The binder in this study, a nanobody, covered a patch of strands, loops and a short helix on a protease inhibitor I42 family protein from a Bacteroidales bacterium. That surface mixed aliphatic and aromatic side chains with polar and charged ones.

Target sequence: MKKILFLGALFLMMVGCKSQKEMVSLDKQTNEVTLKKGQTVEIAFTTNASLGYWWTLANKDEITVVDSVDNRYERTAPEGMVGAASNRYWKFQAVKKGTETLHFVYARDKVEETTIKTRDVVVTVK

Starting nanobody: QVQLQESGGGLVQPGGSLRLSCAASGRIYNILAMSWFRQAPGKEREFVATANWGDGRTFYADSVQGRFTVSRDNAKNTVYLQMNSLKPEDTAVYYCAIHLEDVGGDLAGYWGQGTQVTVSS

A model of the two together, with the target as the first chain:
Amino acid sequence: MKKILFLGALFLMMVGCKSQKEMVSLDKQTNEVTLKKGQTVEIAFTTNASLGYWWTLANKDEITVVDSVDNRYERTAPEGMVGAASNRYWKFQAVKKGTETLHFVYARDKVEETTIKTRDVVVTVK
Amino acid sequence: QVQLQESGGGLVQPGGSLRLSCAASGRIYNILAMSWFRQAPGKEREFVATANWGDGRTFYADSVQGRFTVSRDNAKNTVYLQMNSLKPEDTAVYYCAIHLEDVGGDLAGYWGQGTQVTVSS
Repeated sequence: MKKILFLGALFLMMVGCKSQKEMVSLDKQTNEVTLKKGQTVEIAFTTNASLGYWWTLANKDEITVVDSVDNRYERTAPEGMVGAASNRYWKFQAVKKGTETLHFVYARDKVEETTIKTRDVVVTVK
Repeated sequence: QVQLQESGGGLVQPGGSLRLSCAASGRIYNILAMSWFRQAPGKEREFVATANWGDGRTFYADSVQGRFTVSRDNAKNTVYLQMNSLKPEDTAVYYCAIHLEDVGGDLAGYWGQGTQVTVSS
């Protein structure tokens, strides 16, 4: 009984099997997306967390059209044996019609005043 | 590839001063910031100071605020750390780090090999 429920929870991928048709991928250079309610978008970022810098959604408390639903990280080969860079794929699900701008900042220890890079992504949910 | 060359470390008495330098060379498209970190034996590497490259803003760890000054020379792709009023607790290997954007717009980071600072009677 517990193992079946655990396997059922692990089988969150059952919901994910259909989400592959419902997912839009944004590369690092694309800053606009249009979604239908229920669709997800996966937004790609580069990061180097070993330097103490992180991407955050600075205006998350003002965002109503999408919810953050997942992050995955993909290691890339480090150049010259320095600290490892990673790709971060941050997933959002469209939950409400409208158009809003996600304001992302790359900052030390998530302190916005230390921002060294920004990225704005315009999301339209129909 | 980017290389960082630290210099200026050494042995100094408590209350003394040192100036560290770190020059970046190689395939540098756009520097966003250069930072100093340090690692004492048996401790984790910790942040010391950062100079933002565009606007020149500086940020410091609480433990060095008022004693250390980070500065930059944009023309030489070089960051400096002026360390005044040195204490034995400042003994560590000091590492330079660079935050840059490559030609493709990807963020990258590189570390120097470090320079030893020893504050001892």

All structures were predicted, and every verdict on binding came from scoring those modelled interfaces, not from measurement. Residues were numbered sequentially along each chain, not by an antibody scheme. Each variant made one substitution in the best design so far, initially the starting nanobody.

## Variant 1: Asn52 to Ile

Changing Asn52 to Ile in CDR2 was predicted to be harmful. The asparagine had only grazed target Thr115 and Ile116, and with isoleucine the complex could not be modelled reliably. A branched hydrocarbon may have suited this spot less well than a polar amide, but there were no dependable new contacts to confirm that.

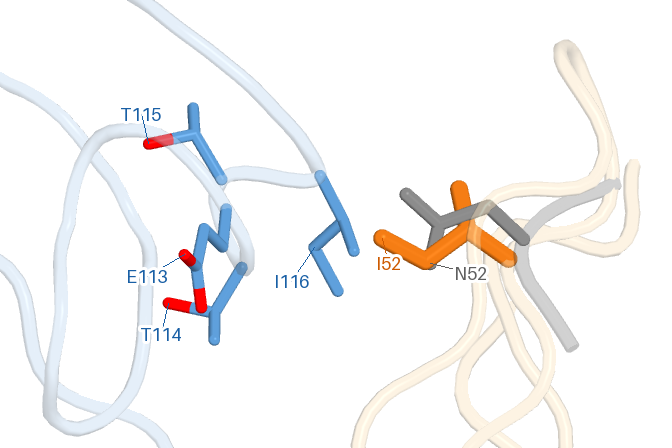
Asn52 to Ile beside target Glu113, Thr114, Thr115 and Ile116, with the old side chain gray, the new one orange and target residues blue. In every panel, a dashed line is a polar contact in that particular model; the text follows the consensus of the predictions, so the two can differ.

## Variant 2: Leu32 to Ile

In CDR1, Leu32 to Ile was expected to reduce affinity. Leucine had rested against target Ile116, whereas the variant had no trustworthy binding mode. The two side chains are isomers with similar hydrophobicity, so the result suggested that shape mattered here.

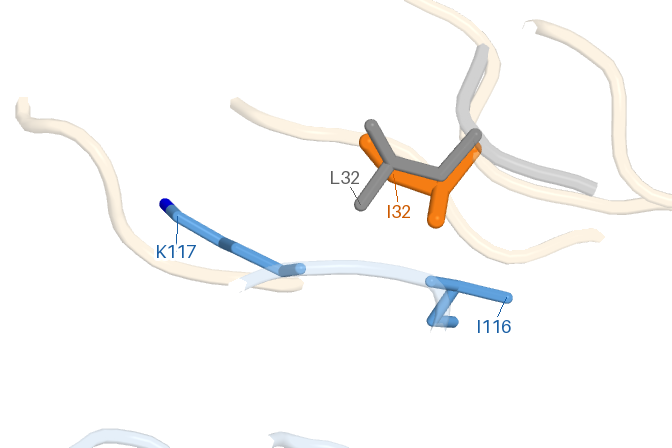
Leu32 to Ile, shown with target Ile116 and Lys117.

## Variant 3: Glu101 to Leu

Replacing Glu101 of CDR3 with Leu lowered the expected affinity. The glutamate had formed a salt bridge with target Lys117, which an uncharged leucine cannot make. The variant's placement was uncertain, but losing that charge pair was a plausible cause. Glu101 stayed.

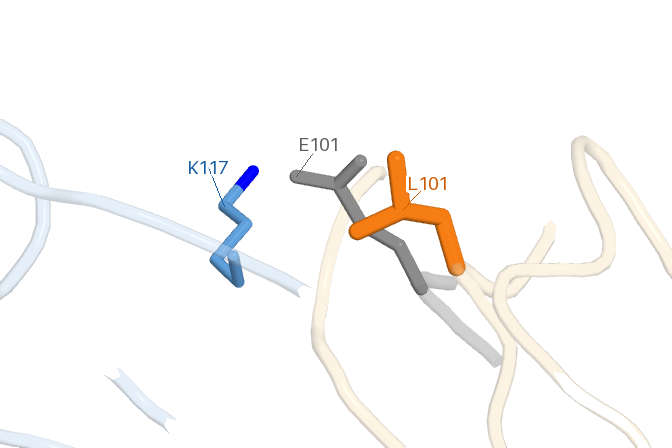
Glu101 to Leu near target Lys117, with the variant laid onto the earlier design's pose.

## Variant 4: His99 to Leu

His99 to Leu, also in CDR3, was expected to enhance affinity. Histidine had lain against target Leu51, Tyr53 and Ile116. Leucine kept the contact with Tyr53, gave up the others and reached target Tyr106, while the binder's Asn52 settled against target Ile116.

A flexible, nonpolar side chain probably suited these tyrosines better than a partly polar ring, though the gain at Asn52 may also have contributed. This variant became the best design so far.

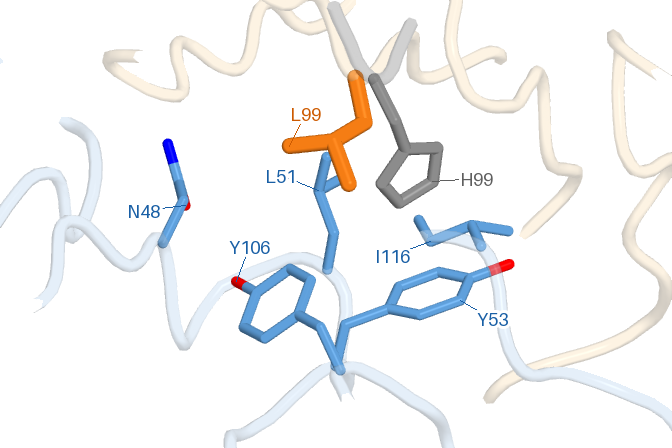
His99 to Leu among target Asn48, Leu51, Tyr53, Tyr106 and Ile116.

## Variant 5: Leu107 to Gly

The prediction for Leu107 to Gly in CDR3 was a harmful one. Leucine had nestled against target Thr46, Tyr106 and Lys117, while glycine only brushed Thr46 and Ala85. Removing the side chain likely cost nonpolar contact with the target's strands, and may also have made the loop floppier.

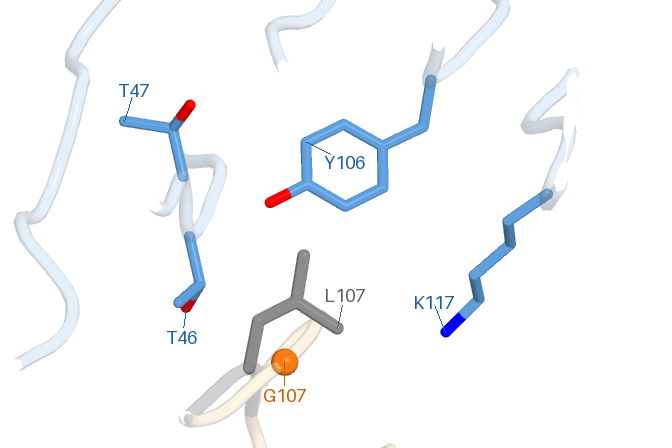
Leu107 to Gly, shown with target Thr46, Thr47, Tyr106 and Lys117.

## Variant 6: Arg57 to Trp

Putting Trp in place of Arg57 in CDR2 was expected to reduce affinity. Arginine had hydrogen bonded to the backbone of target Glu112 and Thr115, in and just beyond the short helix. Tryptophan instead bonded to the backbone of target Glu113 and leaned on that residue. The binder's nearby Phe59 gained target Val111 but lost Lys110 and Glu113.

Arginine's long reach, multiple hydrogen-bond donors and positive charge seemed a better match for this acidic stretch than a rigid ring.

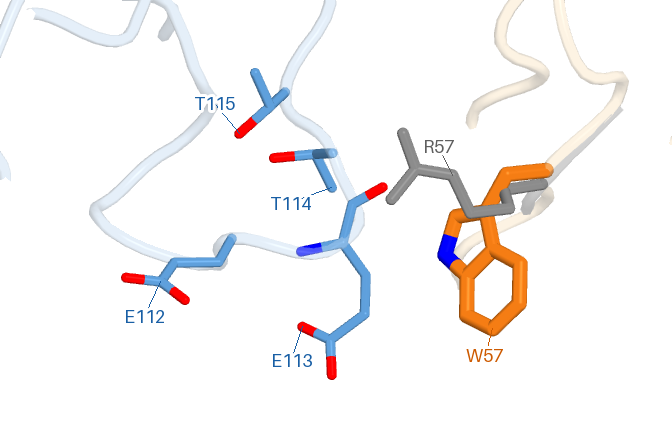
Arg57 to Trp beside target Glu112, Glu113, Thr114 and Thr115.

## Variant 7: Leu99 to Phe

Leu99 to Phe was predicted to be very harmful. Leucine had sat against target Tyr53 and Tyr106, but phenylalanine left the binder without a credible position on the target. Both histidine and phenylalanine had now fared worse than leucine, suggesting that this space favored an aliphatic side chain over a flat ring. Leu99 was kept.

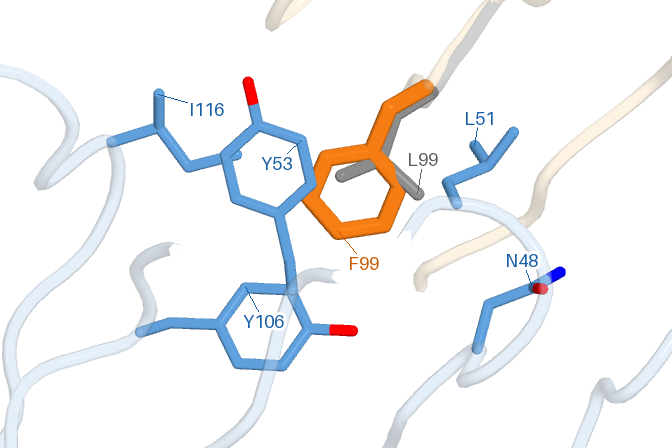
Leu99 to Phe, laid onto the earlier design's pose, with target Asn48, Leu51, Tyr53, Tyr106 and Ile116.

## Variant 8: Leu32 to Ala

Expected affinity fell sharply with Leu32 to Ala. Leucine had covered target Ile116, and the alanine variant gave no dependable complex. A methyl group was probably too short to maintain that contact. Taken with the isoleucine result, this suggested a need for both length and the appropriate branching.

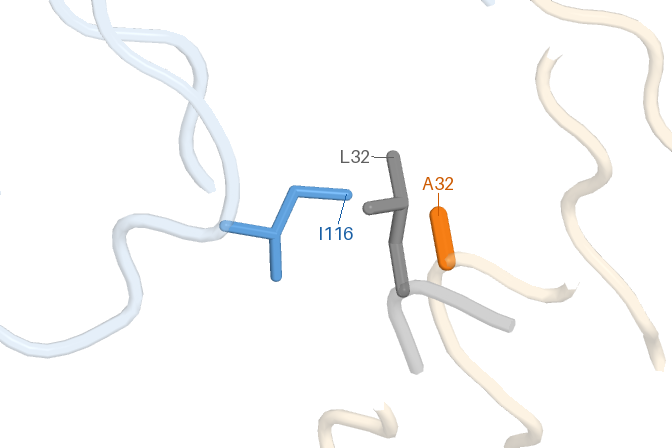
Leu32 to Ala next to target Ile116.

## Variant 9: Ser35 to Leu

Substituting Leu for Ser35 in CDR1 was expected to reduce affinity greatly. Serine had only skimmed target Tyr53. Leucine made fuller contact with it, but the binder shifted. Its Thr50 lost a hydrogen bond to target Tyr53, its Arg57 lost one to the backbone of target Glu112, and its Phe59 came away from target Lys110.

The added bulk apparently pushed the binder out of register, so a local gain cost several interactions elsewhere.

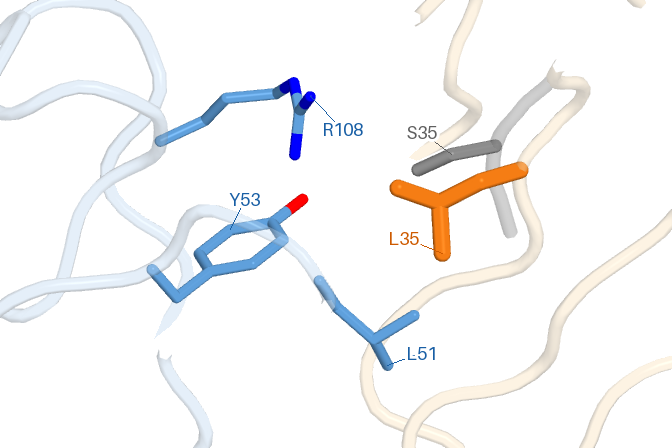
Ser35 to Leu, shown with target Leu51, Tyr53 and Arg108.

## Variant 10: Ala108 to Ile

In the binder's CDR3, Ala108 to Ile was predicted to be helpful. Alanine had made glancing contact with target Asn48, and isoleucine lightly touched both Asn48 and Gly83. Such faint contacts did not explain the gain, although a branched side chain might have steadied the loop. The variant, now carrying Leu99 and Ile108, became the best design so far.

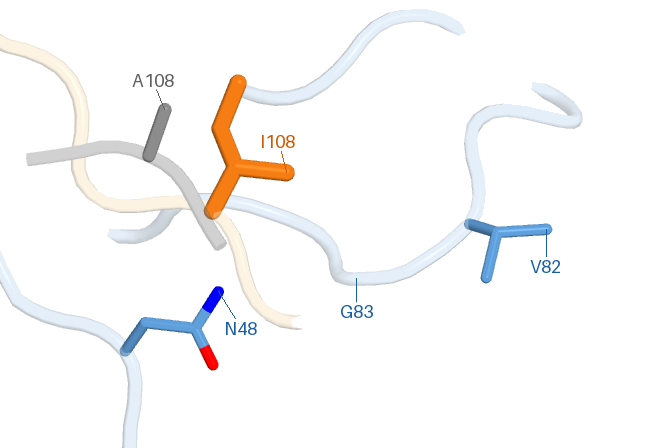
Ala108 to Ile near target Asn48, Val82 and Gly83.

## Variant 11: Gly105 to Val

Gly105 to Val in CDR3 came with a drop in expected affinity. Glycine had lain at the margin of target Thr46. Valine pressed against target Lys28 and Gln29 and made a hydrogen bond from its backbone to Thr46. These added contacts did not account for the outcome. One possibility was that the loop relied on backbone angles more easily reached by glycine.

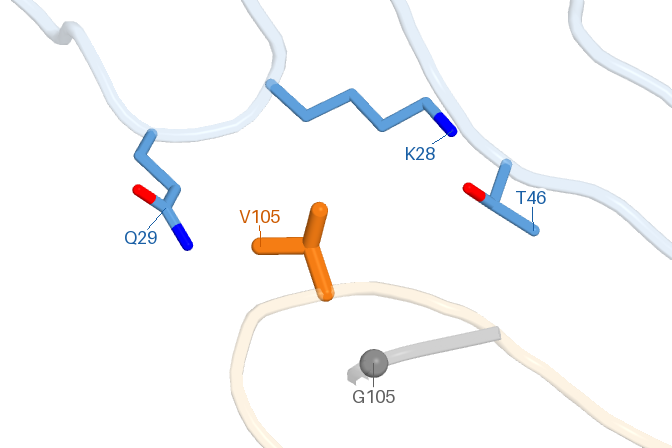
Gly105 to Val, shown with target Lys28, Gln29 and Thr46.

## Variant 12: Asp106 to Ala

Trimming the binder's Asp106 in CDR3 to Ala was predicted to be harmless, leaving the design about level. Aspartate had formed a salt bridge with target Lys28 and rested on Ala85, whereas alanine only grazed Thr46 and Ala85. Unlike the pair at Glu101, this salt bridge appeared dispensable, perhaps because water competed for its charges. With no improvement, Asp106 remained.

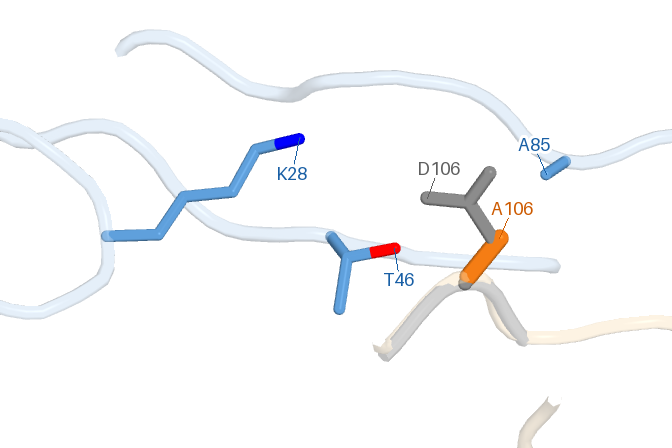
Asp106 to Ala among target Lys28, Thr46 and Ala85.

## Variant 13: Ala97 to Glu

At the base of CDR3, Ala97 to Glu was predicted to do severe harm. Alanine had fitted against target Leu51, and no reliable complex emerged with glutamate. A longer, charged side chain probably crowded this nonpolar contact and would have been costly to shield from water. Size and charge could not be separated from this variant alone.

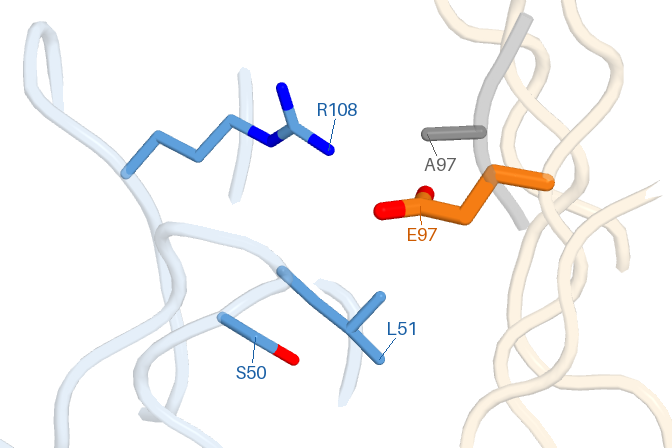
Ala97 to Glu near target Ser50, Leu51 and Arg108.

## Variant 14: Gly109 to Ser

With Gly109 to Ser in CDR3, affinity was expected to rise. Glycine had shared a backbone-to-backbone hydrogen bond with target Gly83. Serine preserved it and added hydrogen bonds to target Asn48 and Ser50. A small hydroxyl group seemed well matched to this polar loop, finding partners without displacing the existing bond. Ser109 joined Leu99 and Ile108 in the best design so far.

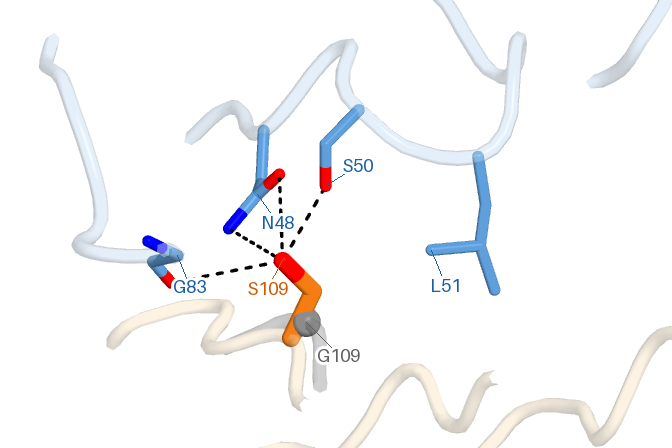
Gly109 to Ser, shown with target Asn48, Ser50, Leu51 and Gly83.

## Variant 15: Leu32 to Phe

Leu32 to Phe was expected to reduce affinity substantially. Phenylalanine met target Ile116 and Lys117, just as leucine had, but other contacts gave way. The binder's Ala33 left target Ile116, its Arg57 lost the hydrogen bond to the backbone of target Thr115, and its Phe59 lost target Lys110.

The larger ring may have wedged neighboring parts of the interface apart. Smaller, larger and differently branched replacements had all fared worse, pointing to a close fit for Leu32.

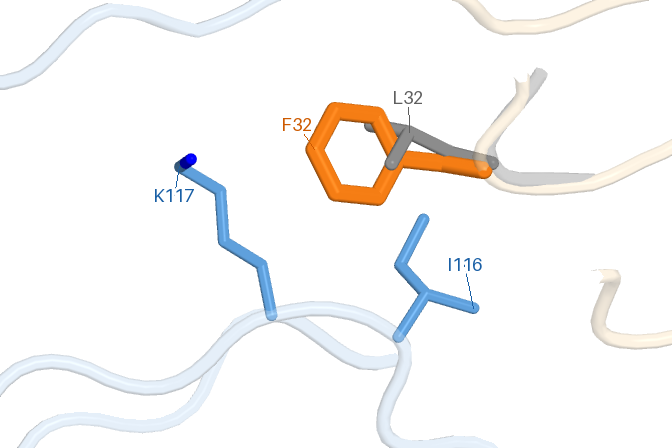
Leu32 to Phe beside target Ile116 and Lys117.

## What the target wanted

The best design overall was variant 14, combining His99 to Leu, Ala108 to Ile and Gly109 to Ser. Its interface was modelled with confidence, and its predicted binding was far better than that of the starting nanobody.

Final nanobody: QVQLQESGGGLVQPGGSLRLSCAASGRIYNILAMSWFRQAPGKEREFVATANWGDGRTFYADSVQGRFTVSRDNAKNTVYLQMNSLKPEDTAVYYCAILLEDVGGDLISYWGQGTQVTVSS

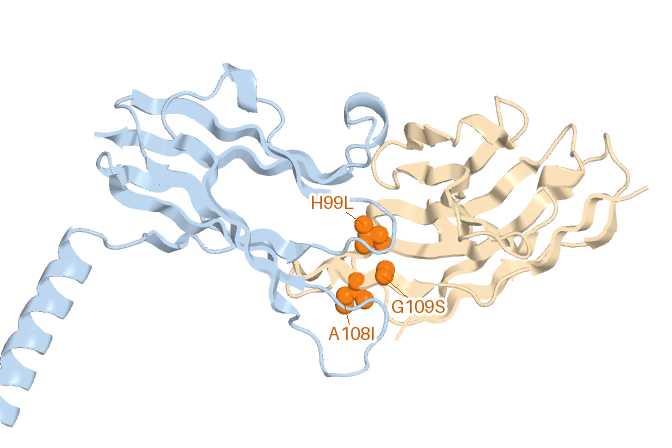
The whole final complex, with the target pale blue, the binder pale orange and the side chains that differ from the start as orange spheres.

The predictions favored closely fitted aliphatic side chains at the nonpolar contacts: Leu32 against target Ile116, Leu99 against target Tyr53, Leu107 against target Thr46, Tyr106 and Lys117, and a small Ala97 against target Leu51. The binder's framework residues Phe37 and Trp111 also lay against Leu51, but were not varied. Ile108 was preferred to alanine for reasons that remained unclear.

At the polar contacts, the predictions favored an acidic Glu101 opposite target Lys117, a small hydroxyl at Ser109 for target Asn48 and Ser50, and hydrogen-bonding side chains at Arg57 and Asn52 for the target backbone around Glu112 and Thr115. The salt bridge from Asp106 appeared optional.

The changes to avoid, by these predictions, were rings at binder positions 32, 57 and 99, any of the tested departures from Leu32, added bulk at Ser35 or Gly105, glutamate at 97, glycine at 107, and nonpolar replacements for Asn52 or Glu101. Extra contact was no guarantee of a better design, especially when it disturbed the rest of the interface.